Designing a nanobody against DNA adenine methylase

Target, DNA adenine methylase: MSQYVDALNALKGMDEHEPKMIGDQWRTPEWLFQAINKLYGPIVLDLFTDGQNAKCQRFFTAEDNALRQDWAKRLAEIQVENLGLPGFDDPYRIQGWAYANPPYSQKRAGKEHLTGMTHIMRKADEERAKGAGTIWLTKSATSESWWPDTIATRTIFIKGRIGFEPPVWFRPKEGSSEITSAGFGAAIHIFDPATDRIFPNEYIDRETLLEIGAPLANVSAKIRNRWIKMWDEI

Starting nanobody, numbered sequentially along the chain: QVQLQESGGGLVQAGGSLRLSCAVSGIDFSKLNMYWYRQAPGKQRELVAIILLKGVTAYADSAKGRFTISRDNTKNTVYLQMDNLKPEDTAVYYCNAQRGSDNYWGQGTQVTVSS

In silico complex, binder last:
Amino acid sequence: MSQYVDALNALKGMDEHEPKMIGDQWRTPEWLFQAINKLYGPIVLDLFTDGQNAKCQRFFTAEDNALRQDWAKRLAEIQVENLGLPGFDDPYRIQGWAYANPPYSQKRAGKEHLTGMTHIMRKADEERAKGAGTIWLTKSATSESWWPDTIATRTIFIKGRIGFEPPVWFRPKEGSSEITSAGFGAAIHIFDPATDRIFPNEYIDRETLLEIGAPLANVSAKIRNRWIKMWDEI
Amino acid sequence: QVQLQESGGGLVQAGGSLRLSCAVSGIDFSKLNMYWYRQAPGKQRELVAIILLKGVTAYADSAKGRFTISRDNTKNTVYLQMDNLKPEDTAVYYCNAQRGSDNYWGQGTQVTVSS
């Protein structure tokens, strides 16, 4: 188990956290995830999660090391696995996308990279060439060397700041005030295997995304709660 | 105008083999993920095999070890080699191409496996 995985597990086990301690562990608000899924999905694989914060039933954790995985192969397998399940027997919806709100710091497991935006963006382009669609939610970091302006098919800037959520295991220090709302400028990147063209930058209002995603997030939560209640009653 | 034309279906005895072909025209074949589906009478259409741009493949459990999907980009054609056929494989087989949100279907070719 790598130093990174050990450090992540130690962080999860702490009684209190400062917001800065969870830098790579901030997660997409559910309303925003649902809006992205509606507009650009269906999203069927979460590439970089700790499992507890996964946005999909299928995901890679730090122990899996997404950079060593074959994303195109996994997406193809998921298409086969989803056939005949509710919501997956529609032939116009069988193509799924992988998704991440990726970690930004560079981490390793021995000789292999676990994270690092330069390596992640390079991998995304390699997987696109193999026929894998991927969708990324990033900070609007246009000055960074990893910014995917030459390899992402589409980039959609979000007009308005996004308050990312702490992971579900986050336990804020008593009296801490910086849990939400300080937000970041964010962008959505699409690595579309159907074209080699890179389109001009696009823009979408935060309010538009909220209008699309908030109702869907409420339905998703109600569905999960209903299934949990059914299992308890059996 | 995009066209997918399946061929190679027919009647075969159990344990036999067939090779299906799907010729694609009117679109850049090199940018298409290609699929074979099948539909038996009274059943839902089911995915059989997938081949992506660079030859990445996946198979339904019913097809693994018996069926092989392949593509020839110079002929704009995808193939399904079906070996050790069983009566349960009897179905109309459909070729499908996907590009982004666009879906293209062939008309299907009948495969009938007699016991």

Every structure here, and every gain, loss or tie, is a computed estimate rather than a measurement.

Trial 1. The edit L53Y, in CDR2, is predicted to diminish binding sharply. In the starting design, L53 rests against target K130, G131 and P193. With tyrosine there, the nanobody cannot be placed reliably, so there are no new contacts to inspect. A rigid, hydroxyl-bearing ring may be too large for this spot. The starting design remains the incumbent.

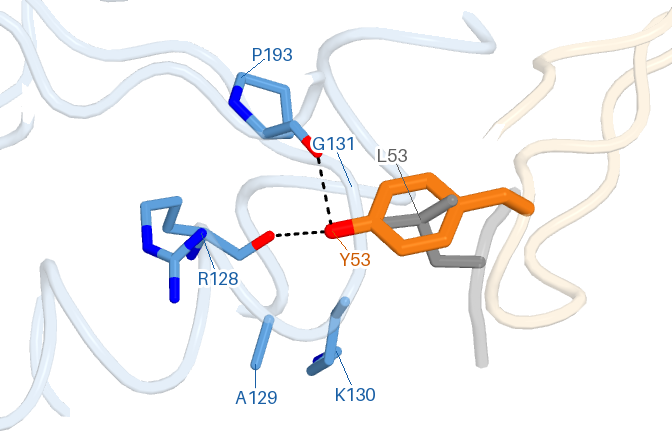
Close-up of L53Y near target K130, G131 and P193, with the old side chain gray, the new one orange and the target's residues blue. The close-ups each come from a single predicted structure, whose polar contacts are dashed; the text follows the consensus of the predictions, so the two can differ.

Trial 2. L53F together with A58V, both in CDR2, ranks far lower than the incumbent. Binder A58 lies against the target helix at A76 and E77, where a branched valine would need more room, but the altered complex is too uncertain to show a clash. Phenylalanine lacks tyrosine's hydroxyl, which hints that the ring itself is the trouble at 53, though either edit could be responsible. Both are dropped.

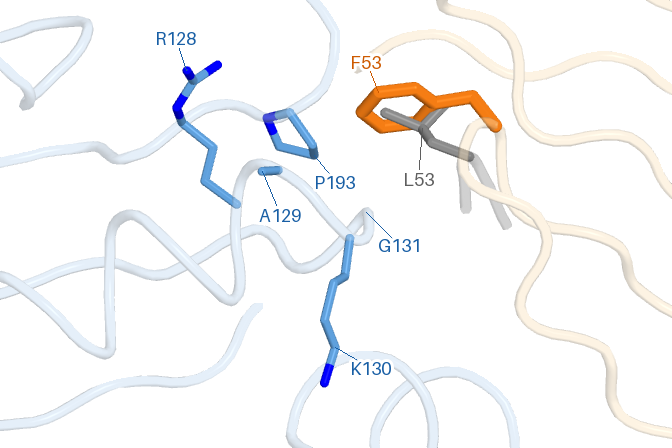
L53F beside target R128, A129, K130, G131 and P193.

Trial 3. N103D, in CDR3, is computed to be unfavorable. Binder N103 only grazes target Y92, and the aspartate keeps no lasting contact. Elsewhere, binder K31 is no longer close to the like-charged target R128, which should if anything be a relief. The contacts do not explain this result, and N103 stays.

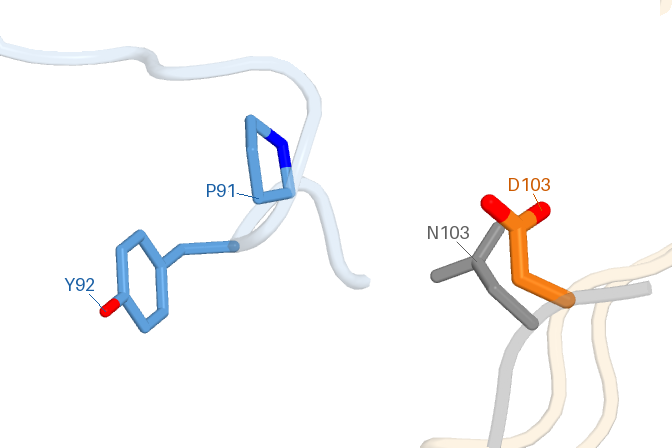
N103D with target P91 and Y92.

Trial 4. With V56L in CDR2, the modelled interface deteriorates badly. Binder V56 sits against A72 and K73 on the target helix, and the leucine variant has no dependable placement. Leucine is just one carbon larger but branches farther from the backbone, so shape may matter here as well as hydrophobicity. Valine is retained.

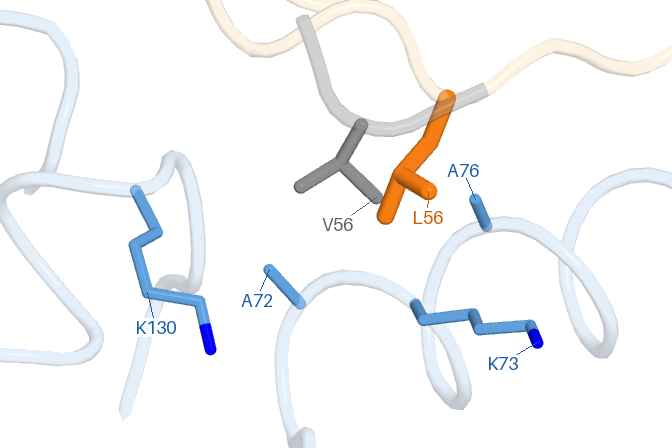
V56L near target A72, K73, A76 and K130.

Trial 5. The pair K31R, in CDR1, and T57D, in CDR2, is predicted to boost binding. Binder K31 touched target A194 and formed a salt bridge with D196. Arginine keeps that bridge, leans on T195 and hydrogen-bonds to the backbone of P193 and T195, as suits a guanidinium group with several donors. It remains near the positive target R128. Binder D57 preserves the backbone hydrogen bond that threonine made to target K73 and adds a salt bridge to that lysine. Meanwhile, binder N33 gains a hydrogen bond to target Q95, and binder Q98 leaves target I94. Either edit or both could account for the gain, and both enter the new incumbent.

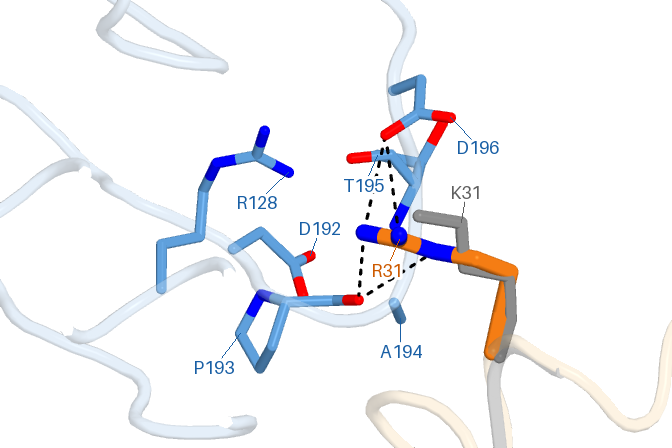
K31R among target R128, P193, A194, T195 and D196.

Trial 6. V56T combined with N103S is expected to hurt binding. Threonine resembles valine in shape and still meets target A72 and K73, but it loses valine's contact with K130, perhaps because a hydroxyl replaces a methyl group. Serine gives up N103's faint contacts with target Y92 and I94. Binder R31 also loses its bond to the target T195 backbone, and binder R99 parts from target A194. The cost cannot be assigned to one edit, and neither is kept.

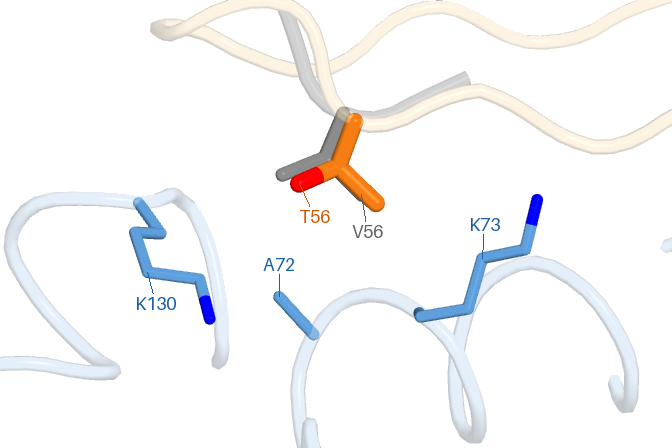
V56T against target A72, K73 and K130.

Trial 7. Making R31K and L53N together is computed to be strongly unfavorable. Lysine still pairs with target D196 but lacks arginine's hydrogen bonds to the target backbone. In the incumbent, L53 nestles against target A129, K130 and G131, and its backbone bonds to that of K130. The polar asparagine merely brushes this patch, and the bond disappears. Neighboring binder residues K54 and V56 slip off target A129 and K130, respectively, and binder N33 loses target Q95. CDR2 appears to loosen, although both edits may contribute. The incumbent stands.

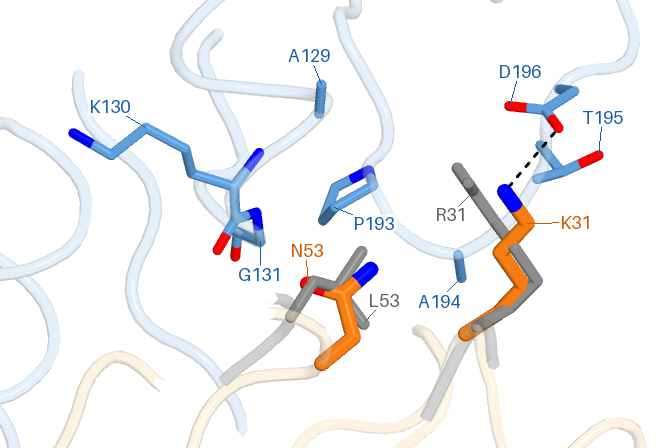
R31K and L53N with target A129 to G131 and P193 to D196.

Trial 8. K54F, in CDR2, is predicted to diminish binding greatly. Binder K54 lies against target A129, a modest contact, yet phenylalanine leaves the whole docking arrangement in doubt. A stiff ring may be a poor substitute for a flexible, charged chain, but the contacts do not account for so large an effect. K54 stays.

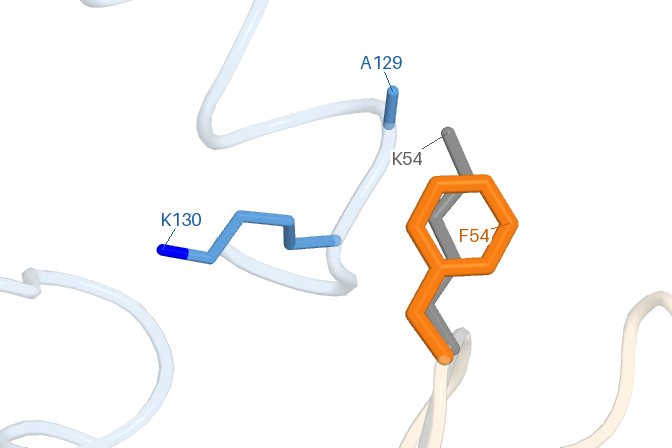
K54F next to target A129 and K130.

Trial 9. When L53N is paired with Y59E, also in CDR2, the design ranks much lower. Binder Y59 had only a glancing contact with target V80, a hydrophobic residue that offers little to glutamate. No trustworthy complex emerges, and neither edit is adopted. L53N has now appeared in two large predicted losses with different partners. That casts suspicion on it without isolating it, and suggests that position 53 needs a nonpolar side chain of leucine's size.

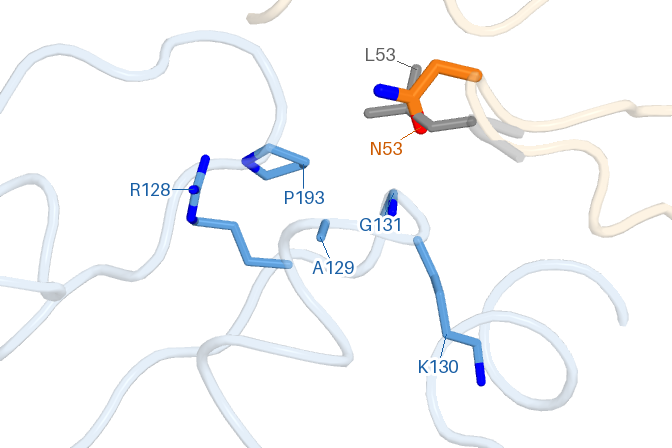
L53N beside target R128, A129, K130, G131 and P193.

Trial 10. With G100V in CDR3, the modelled interface improves. The glycine scarcely reached target A194, whereas valine lies against target W97 and makes a backbone hydrogen bond to target R93. A branched hydrophobic side chain suits a tryptophan surface, and replacing glycine may also steady the loop.

The changes spread well beyond the edit. Binder Y35 gains contact with target I94, and framework residue Y37 bonds to the target P91 backbone. Binder N33 trades target Q95 for the G131 backbone, while binder R31 loses its bond to target T195 and binder I50 leaves target A76. The nanobody seems to settle toward the target loop around Y92 and R93. G100V joins K31R and T57D in the incumbent.

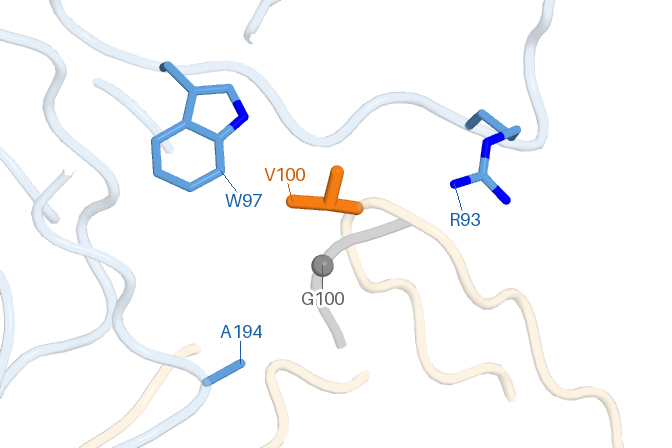
G100V with target R93, W97 and A194.

Trial 11. K54E is expected to hurt binding. Glutamate only skims target A129 and K130, forming no salt bridge with that lysine. Binder I50 regains target A76, but the framework suffers: binder Y37 and R45 lose interactions with target Y92, and binder L47 leaves target I94. Taken with K54F, this suggests that lysine's long, flexible chain helps seat the nanobody. K54 is kept.

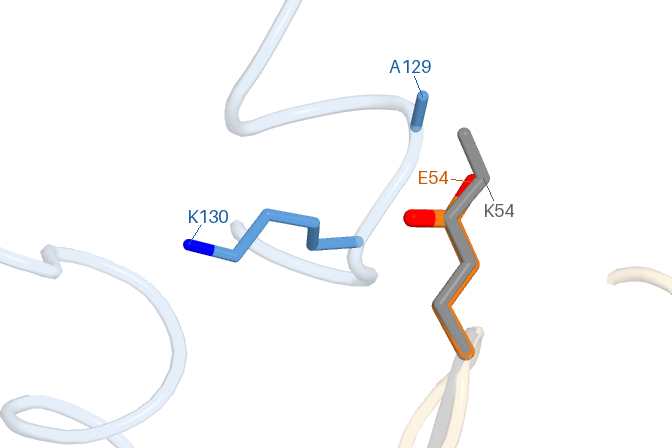
K54E next to target A129 and K130.

Trial 12. The CDR3 edits D102S and N103L yield a design that ranks lower. Binder D102 was only marginally in touch with target R93, and serine has no stable contact. In this incumbent, N103 hydrogen-bonds to the target Y92 backbone. Leucine's side chain cannot do so, and rests on Y92 and I94 instead. Binder L47 and I50 gain contacts along the target helix, but binder Y37 and R45 lose their hold on target P91 and Y92. The added nonpolar contact apparently fails to repay the lost hydrogen bonds. Both edits are discarded, with their separate effects unresolved.

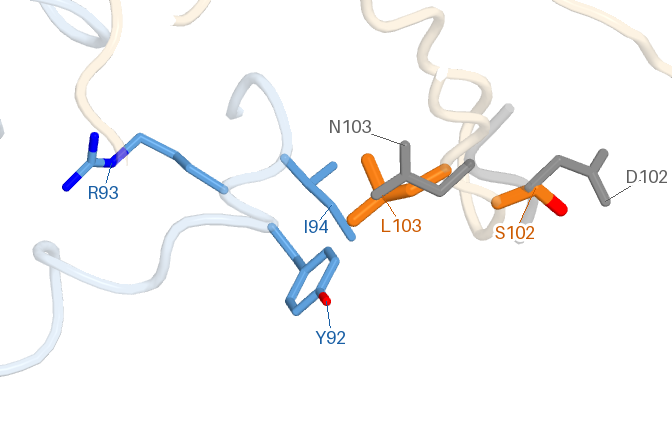
D102S and N103L near target Y92, R93 and I94.

Trial 13. N33D in CDR1 plus L52F in CDR2 is computed to be highly unfavorable. Binder N33 bonds to the target G131 backbone, and binder L52 fits among target A72, A76 and G131. The variant cannot be positioned with any certainty. Phenylalanine could crowd those small residues, or aspartate could put an unpaired charge beside a backbone carbonyl. Neither is carried forward.

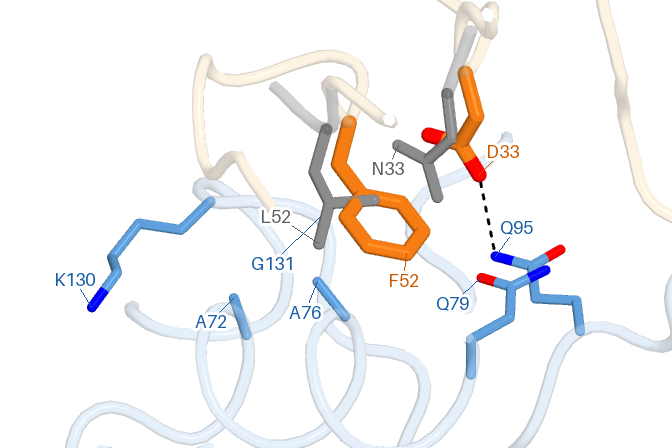
N33D and L52F with target A72, A76, Q79, Q95, K130 and G131.

Trial 14. N33G leaves predicted binding about the same. Glycine forfeits the bond to target G131, binder Q98 loses its bond to the target Q95 backbone, and binder V100 lifts off target W97. These contacts appear dispensable, so the benefit of G100V may not rest on W97 alone. Any harm from N33D would likewise reflect the added charge more than the loss of asparagine. The incumbent is unchanged.

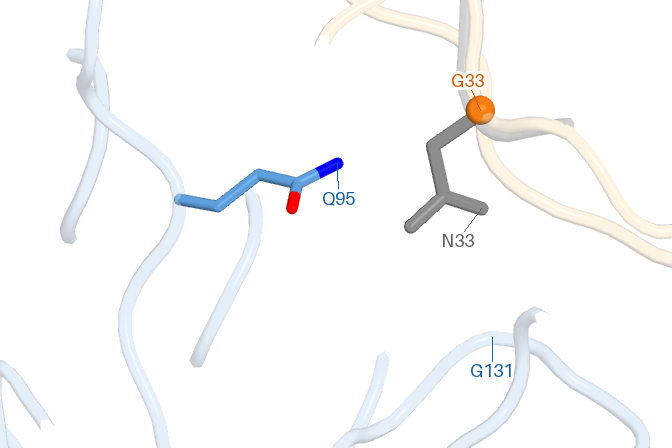
N33G near target Q95 and G131.

Trial 15. R31Q is predicted to diminish binding severely. Glutamine touches target A194 and T195, but the salt bridge to D196 becomes a neutral hydrogen bond, and the bond to the P193 backbone goes. Farther away, binder Y35, R45 and L53 lose interactions with target Q79, Y92 and A129, respectively. Removing the like-charge approach to target R128 does not compensate. Since lysine also bridges to D196, while arginine adds backbone bonding, both charge and hydrogen-bond donors probably matter here. R31 stays.

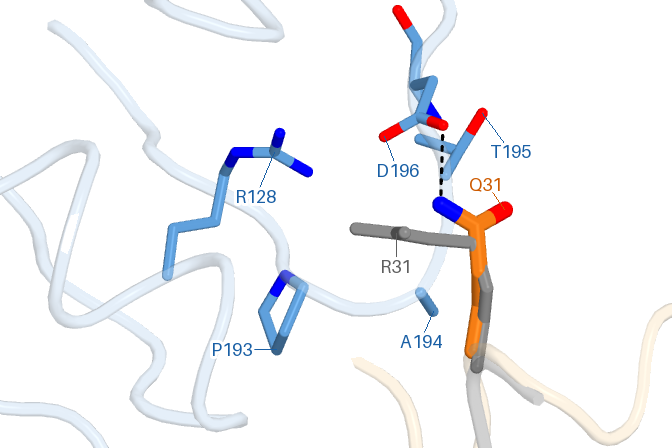
R31Q among target R128, P193, A194, T195 and D196.

The best design overall is the incumbent from trial 10, carrying K31R, T57D and G100V. It ranks far higher than the starting nanobody, and its interface is modelled with confidence.

Final nanobody: QVQLQESGGGLVQAGGSLRLSCAVSGIDFSRLNMYWYRQAPGKQRELVAIILLKGVDAYADSAKGRFTISRDNTKNTVYLQMDNLKPEDTAVYYCNAQRVSDNYWGQGTQVTVSS

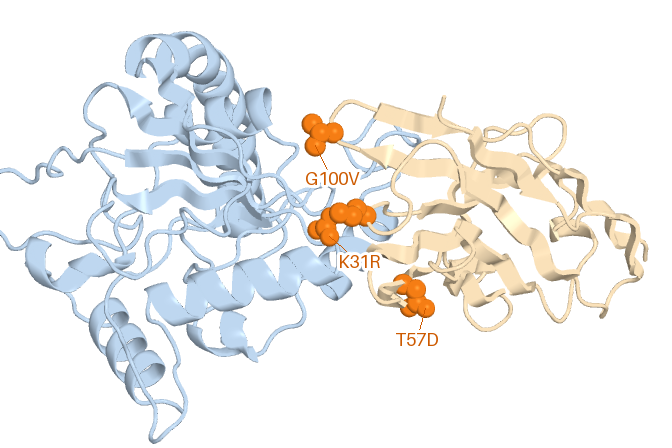
The whole final complex, with the target pale blue, the binder pale orange and the side chains that differ from the start as orange spheres.

Against this target, the predictions favor arginine at binder position 31, pairing with target D196 and bonding to the nearby backbone. Aspartate at binder 57 complements target K73, though it is never tested apart from K31R. In CDR2, they favor compact aliphatic residues, L52, L53 and V56, against target A72, K73, A76 and A129 to G131, with lysine at 54. In CDR3, they favor valine at 100 and asparagine at 103. Together with binder Q98, R99 and framework Y37, R45 and W105, these residues engage the target loop from P91 to W97, largely through its backbone. Binder Y35, L47 and I50 cover target Q79, V80 and L83 but go untested, while position 33 tolerates glycine.

The predictions argue against aromatic rings at binder 53 and 54, leucine at 56, glutamate at 54, aspartate at 103 and glutamine at 31. On the weaker evidence of paired edits, they also disfavor a ring at 52, polar residues at 53 and 56, and serine or leucine at 103.